# Side-chain changes in a minibinder against ProX

The target was the prolyl-tRNA editing protein ProX from the Asgard group: MEPALAAWLEENGVEYKIHTHPAVFTAAEAKIHCSHIPGLHCKNLFLKEKDTENFYLVTIPADQRLDIKSLRSKLKSAHLTFANEEDLEKYLGLTKGAVSPLGLVNDKTNKVVIVLEEIVWEANKVTFHPNINTKTLELSKDSFHRFIKNTGNRLLVLDL

The starting design was a 63-residue minibinder: MTVKELFDLMKKNFTPETKEYFKEFLDLYDDYESDEMSEEEIYEQMKAFMKQFPEFEDILKLL

Predicted complex (target, then binder):
């Protein structure tokens, strides 16, 4: 976990449990190395509204497929694209690795709109990779809500 | 490399996991009305998608 992220979590009173495991690249590997980790596993997509500078970080349960047409309708957005490598670095501080809400500590202008599936927001525990697939952060509901609040980014909780 | 060549490379190298994740890309691609995208734009979107998931790291190394 990056020292800057760890410092930010501590400065903002965000409690977490960190799990270290072998790198996970498949569902079979996840079952072997990560299935014992409590909490809702999430999938994250960093999206850009075409021809704009409007960015959305969308988080849903890992086993859920995102309904893009429903999302676009609820956002009242034009077509959505995947944010590119330059945007990943600029807004999430990622050069490689797993997209997650934890990357939002690097969004200095609070440009990214956080979009959470209602199940993610209401979960008793959630898990994310902190920019590396050999570690998993476990956050309680209260810790995750505190994290989101303290980013200062706009939040949308949607039934996706 | 062409989009067809990229698709062929990905198909040869899919795991069950990356095959399922690629369905997310196909849904976005269908919604985007692909006839409005150039081949270059489609290629860059596929790469942008793959870079968001560590499961695609091995495929990305082949590019």
């Amino acid at each position: 976990m990056e020292p800057a992220l760890a410092a930010w979590l501590e400065e903002n009173g965000v409690e977490y449990k960190i799990h270290t495991h072998p790198a996970v690249f498949t569902a079979a590997e996840a079952k072997i190395h990560c299935s014992h980790i409590p909490g809702l596993h999430c999938k994250n997509l960093f999206l850009k509204e075409k021809d704009t500078e409007n960015f959305y970080l969308v988080t849903i349960p890992a086993d859920q497929r995102l309904d893009i047409k429903s999302l676009r309708s609820k956002l009242k957005s034009a077509h959505l694209t995947f944010a590119n490598e330059e945007d990943l670095e600029k807004y999430l501080g990622l050069t490689k690795g797993a997209v997650s809400p934890l990357g939002l500590v690097n969004d200095k202008t609070n440009k990214v709109v956080i979009v959470l599936e209602e199940i993610v927001w209401e979960a008793n525990k959630v898990t994310f990779h902190p920019n590396i697939n050999t570690k998993t952060l476990e956050l309680s509901k209260d810790s995750f809500h505190r994290f989101i609040k303290n980013t200062g980014n706009r939040l949308l909780v949607l039934d996706l | 490399m062409t989009v067809k060549e990229l698709f062929d490379l990905m198909k040869k190298n899919f795991t069950p996991e990356t095959k399922e994740y690629f369905k997310e890309f196909l849904d976005l691609y269908d919604d985007y009305e692909s006839d409005e995208m150039s081949e270059e734009e489609i290629y860059e979107q596929m790469k942008a998608f793959m870079k968001q998931f560590p499961e695609f790291e091995d495929i990305l190394k082949l590019l």

The site on ProX combined hydrophobic strand residues (L45, F46, L80, F82) and accessible backbone groups with charged side chains, including K43, R65, R72 and E85. The binder met it mainly through helices 2 and 3, while helix 4 reached neighbouring target loops.

All structures and effects on binding described here were computed by a prediction model, not measured at the bench. Each design was made from the best one so far, called the parent.

## Q52N

Q52N brought a large predicted loss. In helix 3, Q52 had hydrogen-bonded to the backbone of target F46 and A83 and rested against F46, L88 and V99. With asparagine, the binder could not be placed reliably. The amide was the same but the side chain one carbon shorter, suggesting that reach mattered.

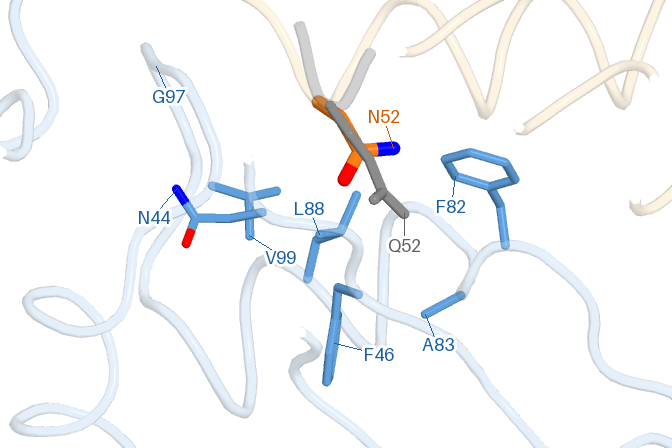
Q52N near target F46, A83, L88 and V99, with the old side chain in gray, the new in orange and target residues in blue. Dashes in these pictures mark polar contacts in a single prediction; the discussion ignores those that don't recur across predictions.

## D31W, Q52V and E55L

Together, D31W, Q52V and E55L came out far behind in the prediction. They removed the groups that had formed a salt bridge from binder D31 to target R72 and hydrogen bonds from Q52 to the target backbone. Binder E55 had lain against target F25. No dependable pose emerged, and although losing glutamine was a plausible cause, the effects could not be separated.

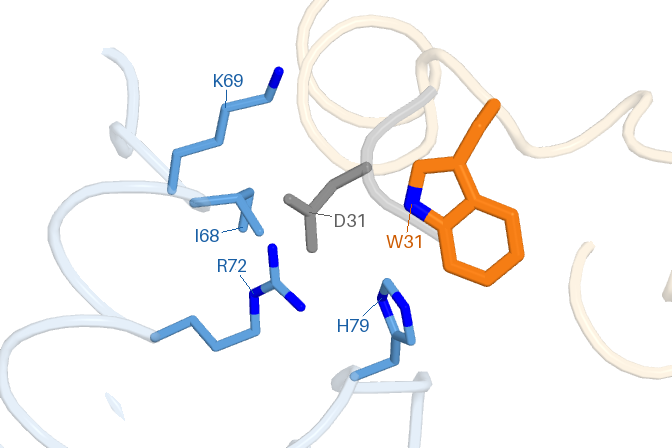
D31W laid onto the parent's pose, beside target I68, K69, R72 and H79.

## K23W, D27Q and A48M

The changes K23W, D27Q and A48M were predicted to impair binding. Binder W23 and M48 kept their predecessors' partners, target R65 and F82 respectively. In helix 2, Q27 traded a salt bridge with target R65 for hydrogen bonds to the backbone of L66 and I68, while binder F25 left target F82. The new contacts may not have repaid those lost.

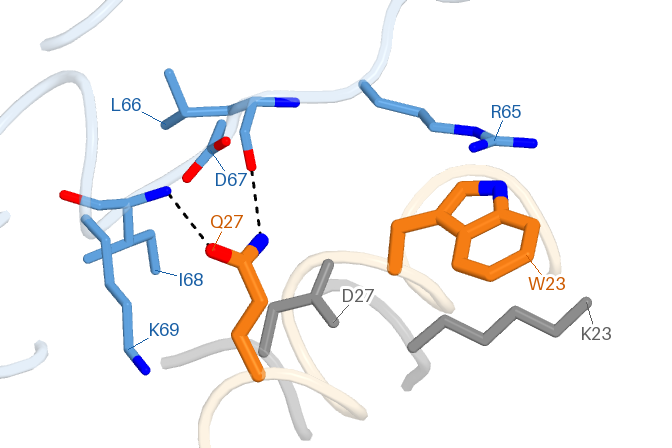
D27Q and K23W with target R65, L66, D67 and I68.

## E17R, D31S and Q52H

Combining E17R, D31S and Q52H gave a predicted loss. Binder R17 lost a hydrogen bond to the backbone of target A27, and the small S31 only grazed target I68 and R72, with no salt bridge. H52 still bonded to the backbone of target F46, though not A83, so histidine may have partly stood in for glutamine.

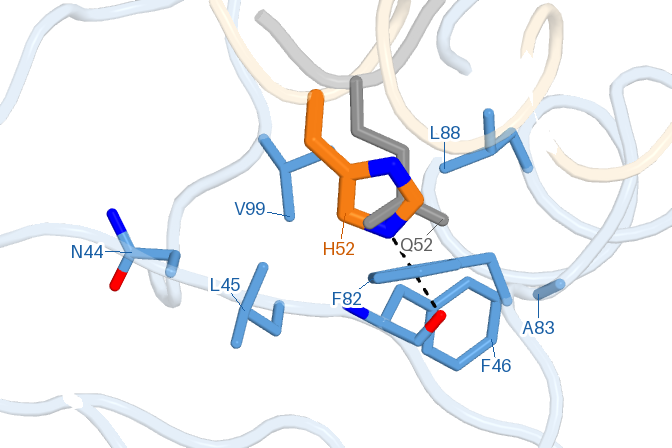
Q52H among target L45, F46, F82, A83 and V99.

## E24R, D27F and E57Y

The design with E24R, D27F and E57Y came out behind in the prediction. Binder E24 and D27 had paired with target K43 and R65, whereas E57 had only brushed target F25. The new pose was too uncertain to read, but removing two acids and adding arginine probably suited this basic patch poorly.

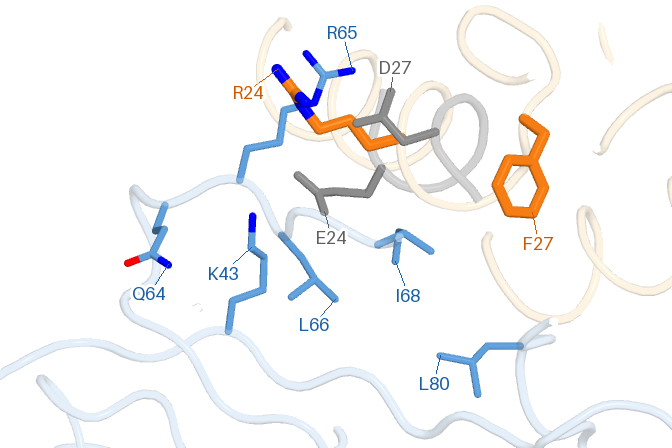
E24R and D27F laid onto the parent's pose, near target K43, R65, L66 and I68.

## E17W

E17W left predicted binding about the same. In this binder loop, tryptophan lay against target T26 and A27 as glutamate had, without the hydrogen bond to the A27 backbone. That bond seemed dispensable or replaceable by packing, and the parent was retained.

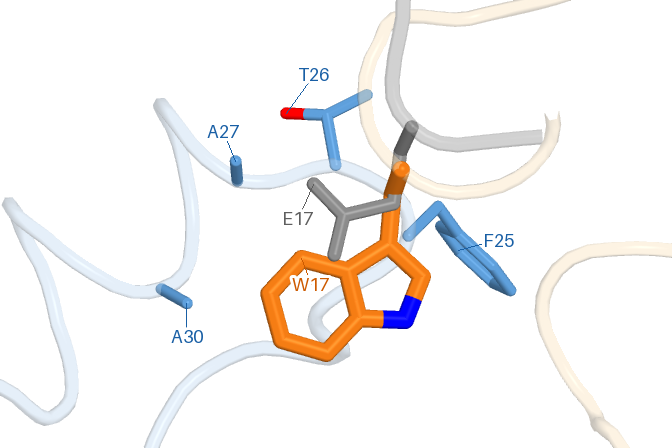
E17W beside target F25, T26, A27 and A30.

## K23E, E24Q and E57D

With K23E, E24Q and E57D, the prediction was essentially level, so the starting design remained the parent. Binder E23 let go of target R65, and D57 made only glancing contact. Q24 lost the salt bridge to target K43 but still hydrogen-bonded to the L66 backbone and added a bond to that of I68. Binder E17 and E20 formed salt bridges with target K43 and R65, perhaps compensating.

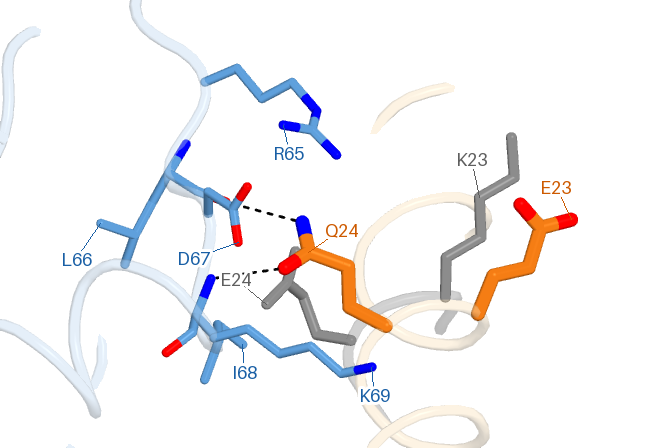
E24Q and K23E near target R65, L66 and I68, with the parent laid onto the new pose.

## T18Y, A48H and E57D

T18Y, A48H and E57D produced a predicted gain, and this design became the parent. Binder T18 had lacked a steady partner, but Y18 touched target A27 and hydrogen-bonded to its backbone. In helix 3, H48 reached beyond target F82 to A83 and N84 and bonded to E85. In helix 4, D57 settled against target F25 and K96, forming a main-chain hydrogen bond with F25. Larger side chains able to hydrogen-bond plausibly helped at 18 and 48, though no change was tested alone.

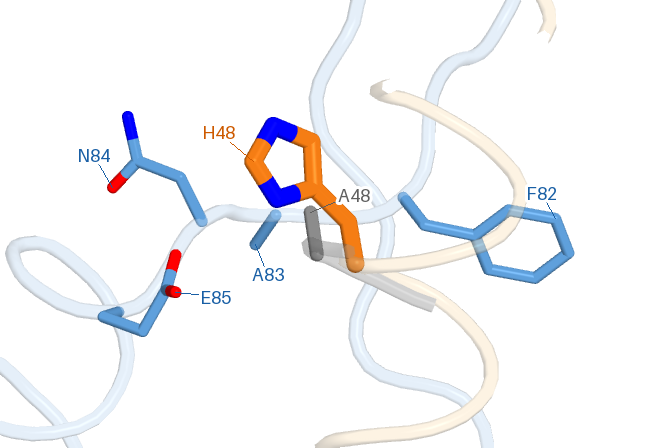
A48H beside target F82, A83, N84 and E85.

## E24N

On its own, E24N was expected to reduce affinity. Glutamate had paired with target K43, hydrogen-bonded to the L66 backbone and packed against residues including L45 and R65. Asparagine made only a hydrogen bond to K43. Since glutamine had been tolerated alongside other changes, length may have mattered more than negative charge.

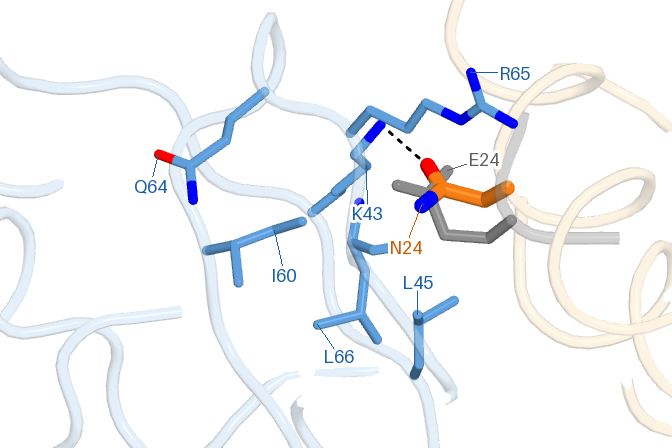
E24N with target K43, L45, R65 and L66.

## F53H

A predicted loss followed from F53H. In the loop after helix 3, phenylalanine had leaned on target K43 and L45. Histidine exchanged that packing for a hydrogen bond to the backbone of target N44, suggesting that this spot preferred a nonpolar ring.

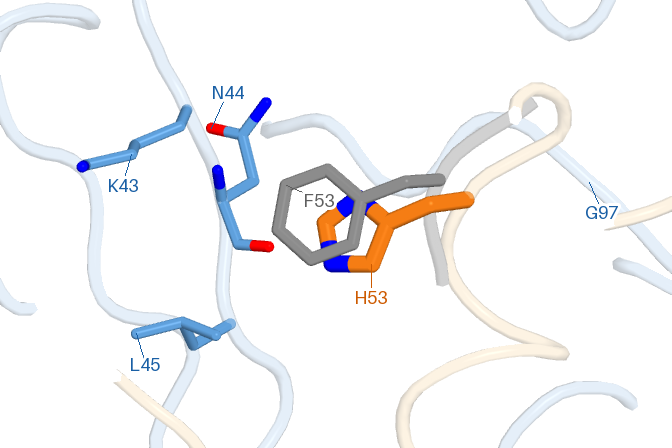
F53H near target K43, N44, L45 and G97.

## E20S, K23A and K51M

E20S, K23A and K51M were predicted to improve binding and were carried forward. Binder S20 kept a main-chain hydrogen bond to target K43, and A23 still touched R65. M51 gave up a salt bridge with target E85 but stayed against it, kept its main-chain bond to G97 and added contact with K96. Elsewhere, binder D31 paired with target K69. Removing lysines near target R65 and K96 may have eased repulsion.

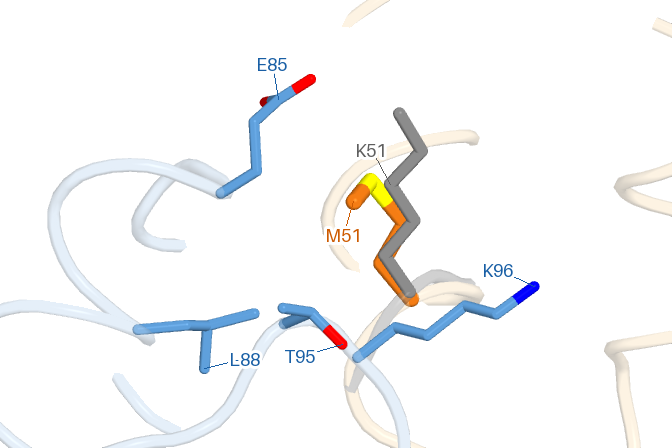
K51M among target E85, L88, T95 and K96.

## Y21S, Q45L and D57L

The combination of Y21S, Q45L and D57L fell behind the new parent in the prediction. Binder position 21 hardly met target K43 either way. Leucine at 45 lost the hydrogen bond to the backbone of target F82, and leucine at 57 lost the salt bridge that D57 had by then formed with target K96. Both positions appeared to benefit from polar groups.

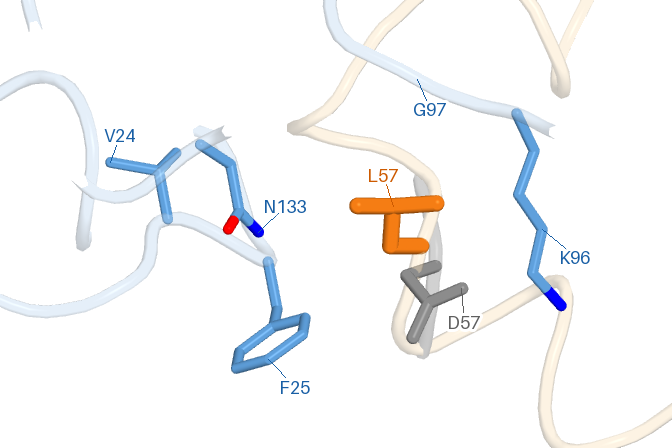
D57L near target V24, F25, K96 and G97.

## Y21L, D31Q and E55S

Y21L, D31Q and E55S were expected to reduce affinity. Binder L21 rested on target K43. Q31 exchanged the salt bridge with target K69 for hydrogen bonds to R72, H79 and L80, while S55 replaced packing around target T26 with a main-chain bond to target F25. Losing two acids and that packing may have outweighed the added bonds.

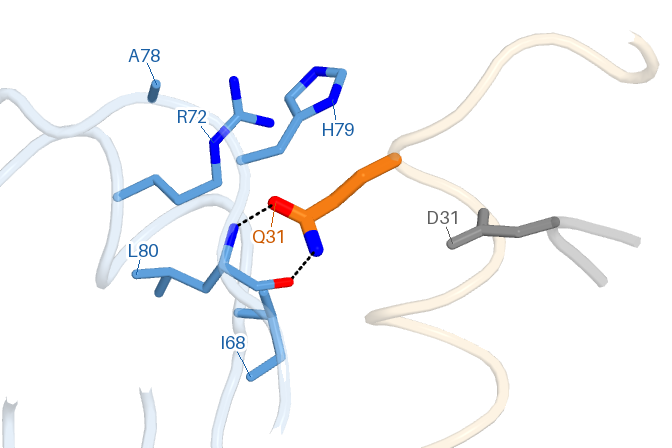
D31Q beside target I68, R72, H79 and L80, with the parent laid onto the new pose.

## T15G

T15G came out ahead in the prediction and became the parent. Neither residue at this binder loop position had a lasting target contact. Elsewhere, binder F25 regained target F82 and D27 engaged target I68, while binder E17 and S20 lost links to target K31 and K43. Glycine might have let helix 2 resettle, but no direct contact explained the gain.

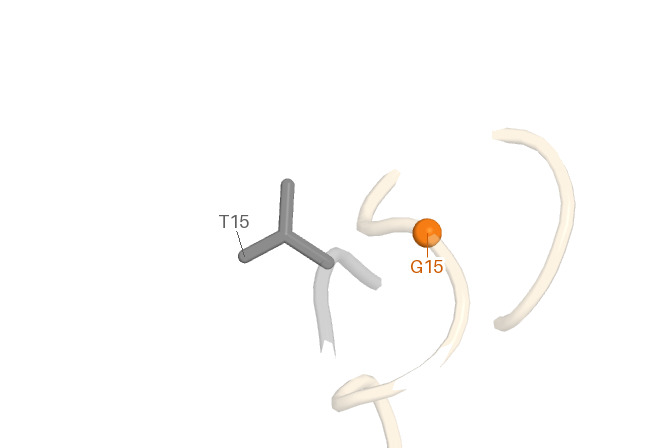
T15G with the parent laid onto the new pose and no target residue close enough to draw.

## F14M, E24N and D58G

F14M, E24N and D58G were predicted to impair binding severely. Binder M14 and G58 gained only faint contacts with target A27 and F25. N24 still touched target L45 and L66 but lost the K43 salt bridge and the L66 backbone bond. Glycine may also have loosened helix 4, though the contacts did not explain why this loss exceeded that of E24N alone.

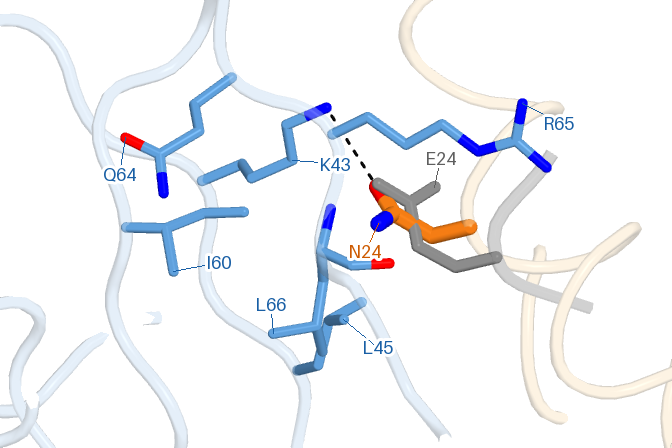
E24N among target K43, L45, I60 and L66.

## S38T

S38T made no appreciable predicted difference and was not kept. Neither side chain in this binder loop held on to the target. Some contacts lapsed elsewhere, including a salt bridge from binder E41 to target K50, without evident cost.

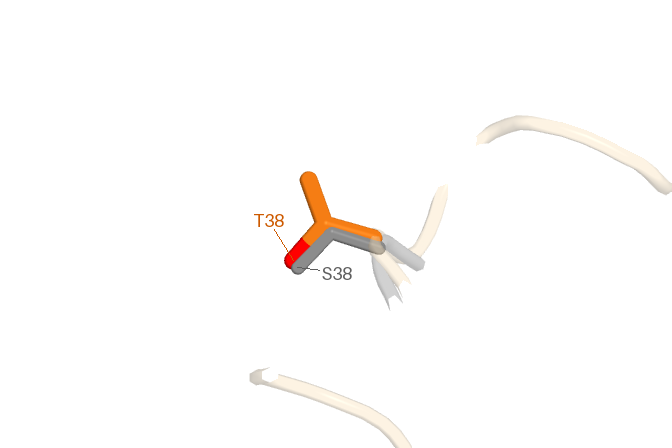
S38T, with no target residue near enough to be shown.

## The best design and what ProX favored

The best design carried T15G, T18Y, E20S, K23A, A48H, K51M and E57D. It came out far ahead of the start in the prediction, with a confidently modelled interface.

Its sequence was: MTVKELFDLMKKNFGPEYKSYFAEFLDLYDDYESDEMSEEEIYEQMKHFMMQFPEFDDILKLL

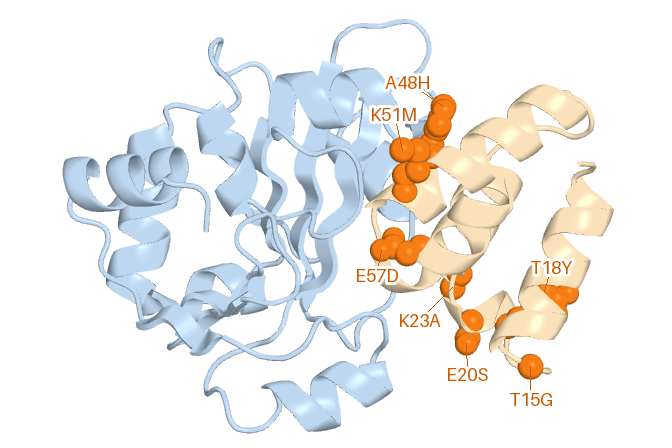
The whole final complex, with the target in pale blue, the binder in pale orange and side chains that differ from the start as orange spheres.

The predictions favored polar side chains long enough to reach the target backbone: binder Q52 to F46, and E24 to L66, with an added salt bridge to K43. Beside these, binder F25, L28, F49 and F53 covered the hydrophobic surface around target L45, I68 and F82. Of those four, only F53 was tested, and phenylalanine was preferred to histidine.

Less certainly, because the changes came in groups, the predictions favored acids at binder positions 27, 31, 55 and 57, glutamine at 45, hydrogen-bonding rings at 18 and 48, and neutral residues in place of lysine at 23 and 51. Glycine at 15 was favored on its own, apparently indirectly. They argued against shortening binder residues 24 or 52, putting positive charge near target K43 and R65, and replacing salt-bridging or backbone-binding side chains with hydrophobic ones.